The target is LptC, the periplasmic protein of the LPS export ABC transporter, from Phaeodactylibacter (possibly one domain of it): MKNRQTFIKMKYAPLLALALLTTLLHTSCEEQVAAVANQPDPFFDLEAYIEGQISDLNQKQPKVRKTISVEGQQETQQFDSLDYRTELKTFLNSDINRKAWVDKYKADSTFEGSQLKQVAYTATGEDLKTRLLRVQYEQGKVSDIYIENRTNSLVADVRQDLHFQPGQGYRLVTTQETVLSEKQEIEVEAKWQ

The starting design is a 63-residue minibinder: QRRRRRRRVLLKFILQLILVMLAALAEASDDDDDDDDDDDFNFDIFDDFFNQVELVIDFMGPR

Backbone model:
């Protein structure tokens, strides 16, 4: 048996480890600070946040009180088991954290001292579905998410207002106008029990 | 009686959502613009409308 392979591996391993450590330290810190600190860099990671909420709800399996309101008439039911990915899919699809979208959103951050209290992302154009993503923080944790979506077409205009509060539930309000009908509003609310 | 009226309102809403989906698909397929990395009305729009139909059907159906 020859030790030539072992010597080459050992000499490379320390240098690669040091290079990776240095790169990780510089890259990780700068990206995280830039995303929090006032620069228009990668936005709040809505997709990762909502995936975490889905995972937590799947583990807890709370009872859920759902209410649907259609044209001013509402009905409430309780559910013991839900597909939480289906429940929160519209939130997942509202994620704006893509590199090509940095120039498409204006970010406004509010701080109390050094702690982030709110960040609001507003679309700069009218071609984007997600028009507003607003995230509020309490003690360094997300306390409220609001999203405004719009879809415009030749035959219909649709607006969605999404509200999410961790530990409490969500609300989805859809307002639709078509060339064939008057404005309709449907609200879906889910409260974890 | 109330249940039948609610089902008709929900079915009308579902039909209108389907029409909005078809219109959105027609715009996406007929448009020559290449916007797949920047636009809101590509695949996410379709998923949103389908998801809303599913939420309403699940509420009406299984008890």
């Amino acid at each position: 048996m020859k030790n030539r392979q072992t010597f080459i591996k050992m000499k490379y391993a320390p240098l690669l480890a040091l290079a990776l450590l240095t790169t990780l330290l510089h890259t990780s810190c700068e990206e995280q600070v830039a995303a929090v600190a006032n620069q228009p860099d990668p936005f709040f990671d809505l997709e990762a946040y909502i995936e975490g909420q889905i995972s937590d709800l799947n583990q807890k399996q709370p009872k859920v009180r759902k209410t649907i309101s259609v044209e001013g008439q509402q009905e409430t039911q309780q559910f013991d088991s839900l597909d939480y990915r289906t429940e929160l899919k519209t939130f997942l699809n509202s994620d704006i954290n893509r590199k090509a979208w940095v120039d498409k959103y204006k970010a406004d951050s509010t701080f109390e001292g050094s702690q982030l209290k709110q960040v609001a992302y507003t679309a700069t154009g009218e071609d984007l579905k997600t028009r507003l993503l607003r995230v509020q923080y309490e003690q360094g944790k997300v306390s409220d998410i609001y999203i405004e979506n719009r879809t415009n077409s030749l035959v219909a205009d649709v607006r969605q207002d999404l509200h999410f509060q961790p530990g409490q539930g969500y609300r989805l309000v859809t307002t639709q106008e078509t060339v064939l009908s008057e404005k309709q509003e449907i609200e879906v609310e889910a409260k974890w029990q | 009686q109330r249940r039948r009226r609610r089902r008709r309102v929900l079915l009308k809403f579902i039909l209108q959502l389907i029409l909005v989906m078809l219109a959105a698909l027609a715009e996406a397929s007929d448009d020559d613009d290449d916007d797949d990395d920047d636009d809101d009305f590509n695949f996410d729009i379709f998923d949103d409308f389908f998801n809303q139909v599913e939420l309403v059907i699940d509420f009406m159906g299984p008890r």

The site spans the target's strands, a helix including T86 to N93, and nearby loops. The binder's first helix lies against target V70, V155 and I186, while its second reaches from target T151 past T90 to F79. All the complexes are computer models, and all the binding outcomes are predictions drawn from them. Each step makes a substitution in the parent, the best binder design so far.

What does N51L do, in the second helix, where the asparagine hydrogen-bonds to target T90 and the T86 backbone and lies against K89? The variant is a poorer predicted binder, and the starting design remains the parent. The model cannot place it on the target with confidence, so its contacts are unknown. Leucine's side chain cannot hydrogen-bond, which may matter in this pose.

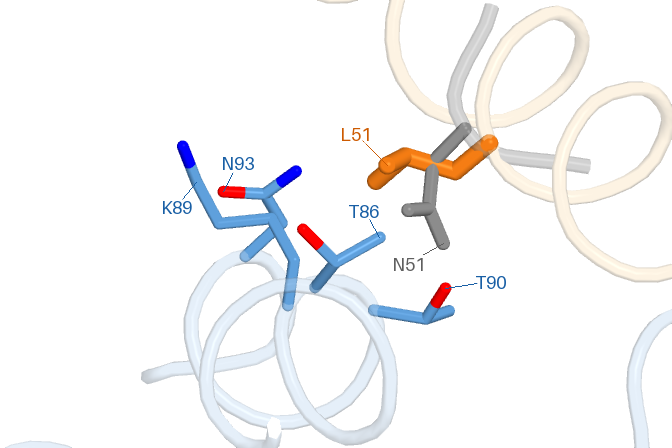
N51L beside target T86, K89, T90 and N93, with the old side chain gray, the new one orange and target residues blue. Here and below, any dashes link polar atoms that lie close in one sampled model; the text counts only contacts that most of the models share.

How does D48I fare, given that this second-helix aspartate touches target T90, hydrogen-bonds to N93 and forms a salt bridge with K129? It is a far better predicted binder and becomes the parent. The pose shifts, and the isoleucine settles against target V158 and Q160. Binder Q16 and L19 now reach target L180, and binder F13 reaches target V70, though binder N51 loses its backbone hydrogen bond. Burying a hydrophobic side chain against the strands probably outweighs the polar contacts given up.

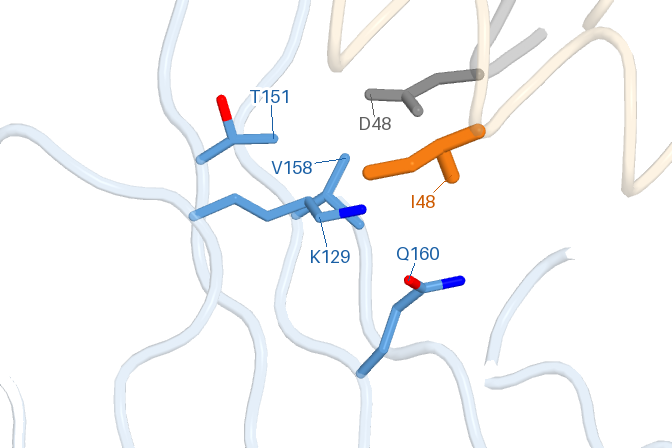
D48I with target K129, T151, V158 and Q160, the old binder overlaid on the new pose.

What about P62N, at a loop proline near the binder's C-terminus with no lasting target contact? The result is a comparable predicted binder, and the parent stays. The asparagine rests against target F79, but this peripheral contact apparently adds little.

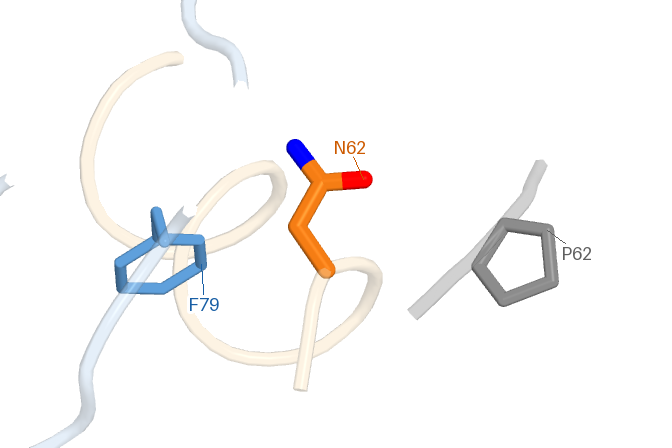
P62N near target F79, the old binder overlaid on the new pose.

What happens with A28G, at a first-helix alanine that makes no regular contact with the target? This gives a poorer predicted binder and is dropped. Glycine makes no contact either, yet the pose moves. Some contacts form elsewhere, while binder L10, Q16 and V20 come away from target V70, L180 and V155, respectively. Glycine's flexibility may loosen the helix that positions them.

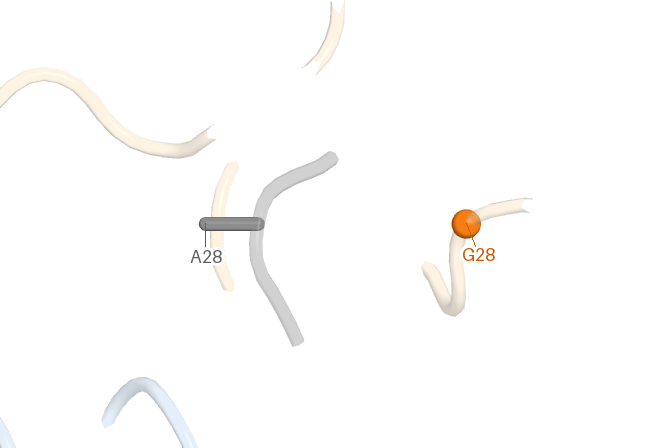
A28G, the old binder overlaid on the new pose, with no target residue close enough to draw.

How does R7H turn out, when this first-helix arginine forms a salt bridge with target E75? It is a poorer predicted binder and is set aside. Histidine finds no stable partner, the pose shifts, and binder L10 leaves target V70. The cause could be the missing charge or the movement, and this step cannot separate them.

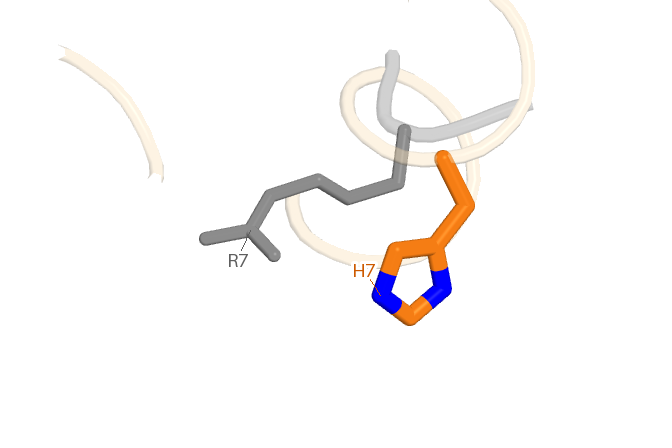
R7H, the old binder overlaid on the new pose, with no target residue in range.

And R7F, which replaces the same partner of target E75 with phenylalanine? A poorer predicted binder results, so the arginine stays. The ring does not settle on the target. In a shifted pose, binder R2 and R5 reach target E75 and Q73, but binder L10, Q16 and V20 lose packing contacts, which may be the larger effect.

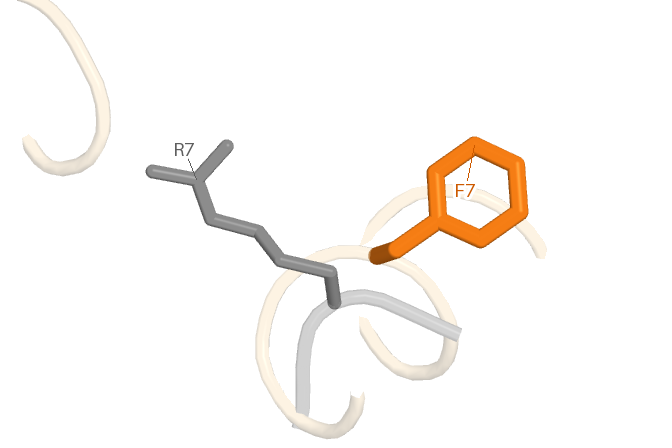
R7F, the old binder overlaid on the new pose, with no target residue nearby.

What comes of D34G, in the acidic loop between the binder's helices, where the aspartate has no consistent target contact? It is an equivalent predicted binder and is not kept. Glycine also stays clear of the target, while binder R63 picks up target F79. This loop position seems indifferent to losing its charge.

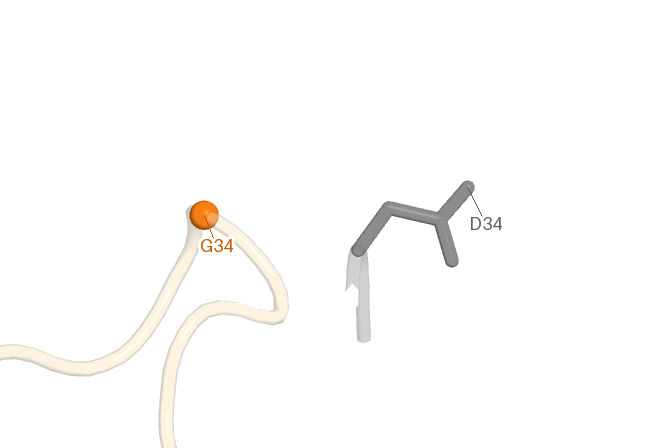
D34G, the old binder overlaid on the new pose, with no target residue close by.

What is the effect of A24W, at a first-helix alanine that just grazes target V155? The variant is a far poorer predicted binder and is discarded. Tryptophan lies against target K9 and M10, outside the site. The pose changes, and binder Q16 gains a hydrogen bond to target Q176 but loses S181 and L180. The large ring probably cannot fit beside target V155 without displacing the helix.

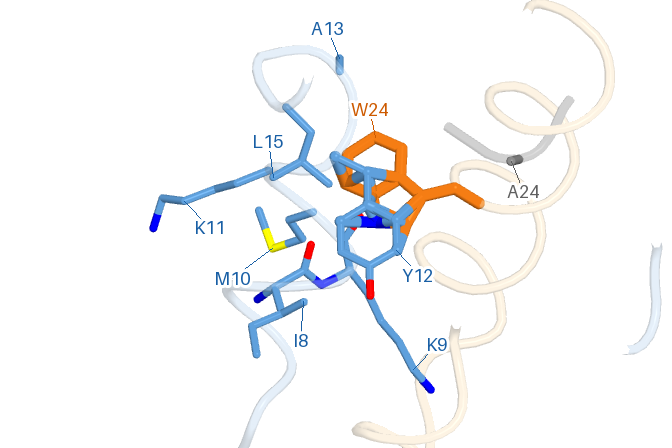
A24W with target I8, K9, M10, K11, Y12, A13 and L15.

Where does F13L lead, given that this first-helix ring sits against target V70, Q184 and I186? It yields a similar predicted binder, leaving the parent in place. Leucine only brushes target Q176, Q184 and I186, and the pose shifts. Binder L10 and Q16 lose contacts while R2 and R5 gain some. The contacts do not clearly explain why the looser fit costs so little.

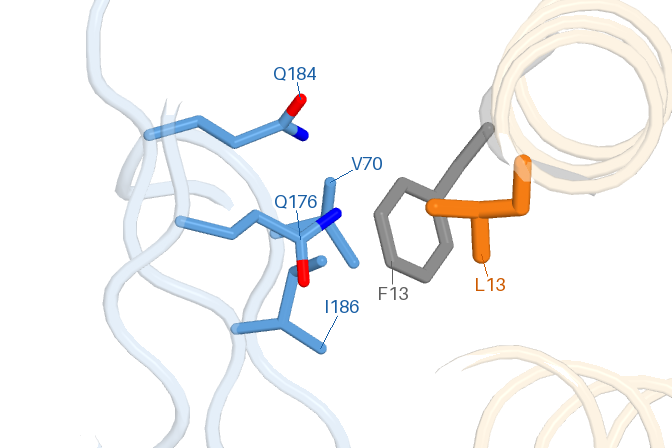
F13L among target V70, Q176, Q184 and I186.

What does R7S do, putting a small polar residue in place of the arginine paired with target E75? It is about as good a predicted binder as the parent, which is retained. Serine scarcely reaches target E75, and binder L10 again leaves target V70. Neither loss, then, is enough to explain the histidine and phenylalanine results. Those rings shifted the pose, which may be the difference.

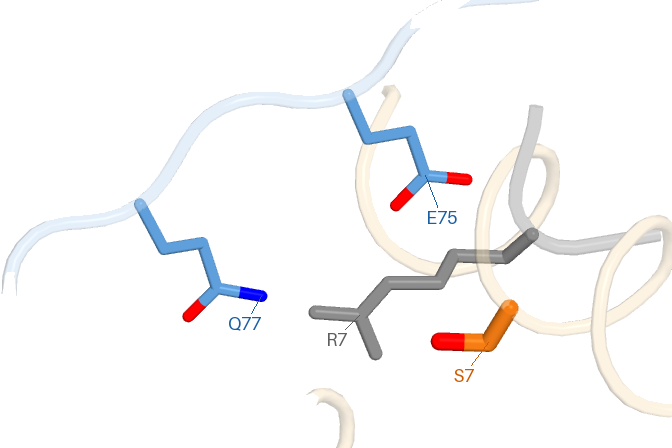
R7S near target E75 and Q77.

How does F49M fare in the second helix, where the phenylalanine covers target A156, V158, Q176 and T178? The variant is a comparable predicted binder and is not adopted. Methionine keeps only target Q176, and in the altered pose binder V20 leaves target V155. Why these losses are tolerated is unclear.

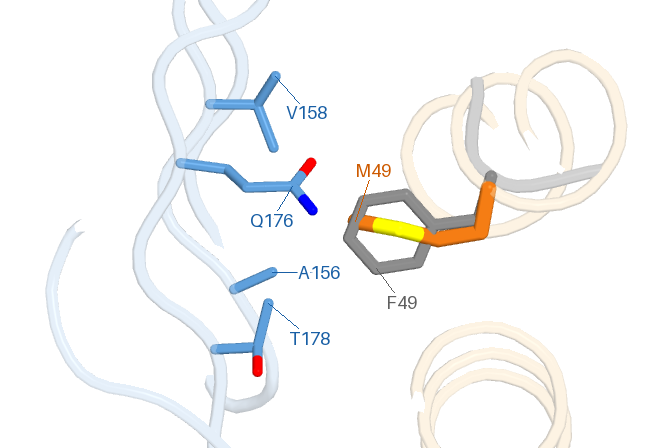
F49M with target A156, V158, Q176 and T178.

What happens with R6F, at a first-helix arginine that only skims target Q73, Q74 and E75? This is a better predicted binder, and it becomes the parent, carrying D48I with it. Phenylalanine packs against those same residues and also target I68, though binder F59 lets go of target T76. The ring likely covers the isoleucine and the nonpolar stems of its polar neighbors better than a flexible, charged side chain does.

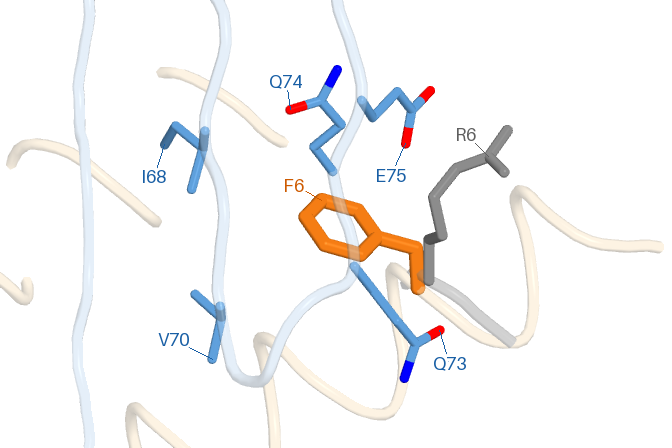
R6F against target I68, V70, Q73, Q74 and E75.

What does R7H do in this parent, where the arginine has no persistent target contact? Here it is an equivalent predicted binder and is not carried forward. Histidine lightly touches target Q77, and binder F59 loses its backbone hydrogen bond to that residue. The different outcome suggests that position 7's effect depends on its surroundings.

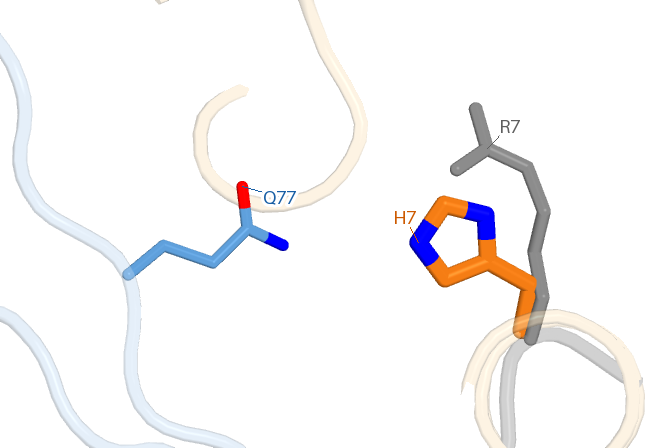
R7H near target Q77.

What about V20I, where the first-helix valine nestles against target V155, T178 and L180? It is a far poorer predicted binder, so valine stays. Isoleucine manages only a faint touch on target V155. Despite some new contacts elsewhere, binder F6 loses target Q73 and Q74, and binder F13 loses target Q184. The space seems too snug for even one more carbon.

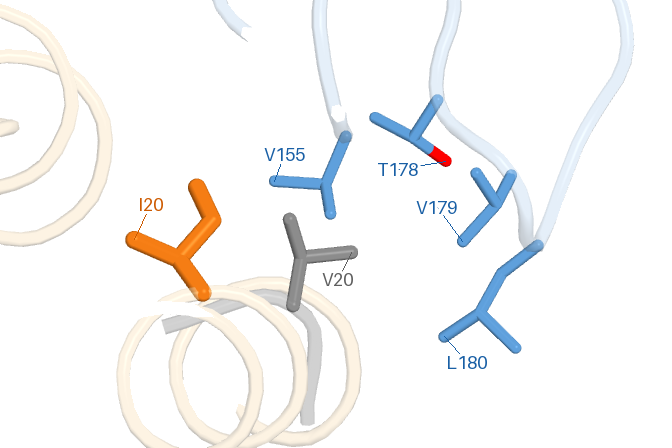
V20I with target V155, T178, V179 and L180.

How does R5L turn out, at a first-helix arginine in glancing contact with target Q73? The result is a poorer predicted binder, and the parent stands. Leucine packs against target Q73, and binder K12 gains a salt bridge with target E71. However, binder F6 loses target Q73, and binder F13 and Q16 lose target Q184. The leucine may win its contact at the expense of more useful ones.

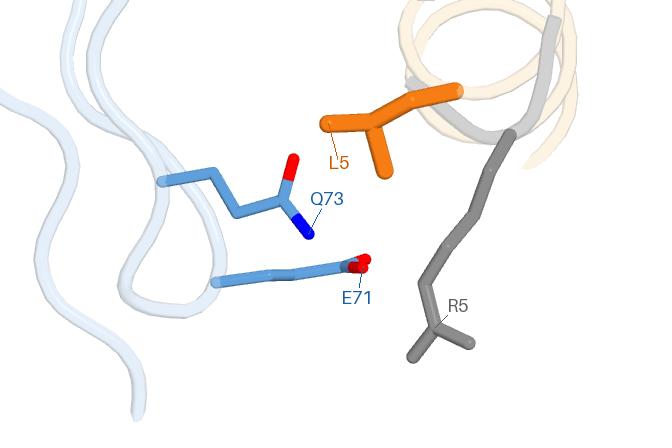
R5L near target E71 and Q73, the old binder overlaid on the new pose.

What comes of N42L, where the loop asparagine hydrogen-bonds to target T151 and the N152 backbone and touches S153? It is a similar predicted binder and is not kept. Leucine holds no contact, but binder D47 gains a hydrogen bond to target N93 and a salt bridge with K129, which may compensate.

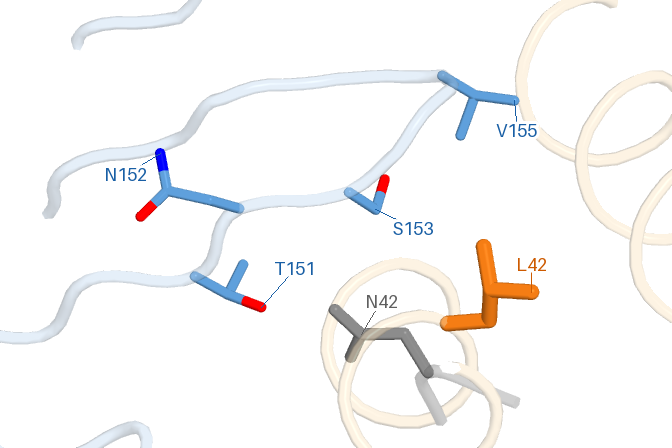
N42L beside target T151, N152, S153 and V155.

The best design overall is R6F/D48I, a far better predicted binder than the start, with a confidently modelled interface: QRRRRFRRVLLKFILQLILVMLAALAEASDDDDDDDDDDDFNFDIFDIFFNQVELVIDFMGPR

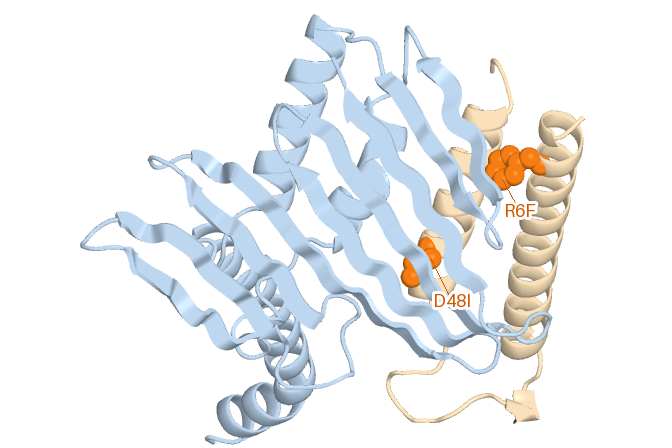
The final complex, with the target pale blue, the binder pale orange and the side chains that differ from the start as orange spheres.

What does this target want from a binder? The predictions favor hydrophobic side chains against its strands: isoleucine at binder position 48, on target V158 and Q160, and phenylalanine at position 6, on target I68 and Q73 to E75. They also favor small residues facing target V155, namely binder V20 and A24.

In the model, binder Q16 adds hydrogen bonds to target T178, S181 and Q184, and binder F59 lies across target I68, Q77 and F79, though neither position is tested here. Binder F13 and F49 contribute packing but tolerate leucine and methionine, respectively, and the loop substitutions make little difference.

The predictions disfavor extra bulk at binder positions 20 and 24, glycine at helical position 28, and leucine at 5 or, in the starting pose, at 51. Rings at position 7 bring no gain and can be detrimental. New contacts are best judged by what they do to the rest of the interface.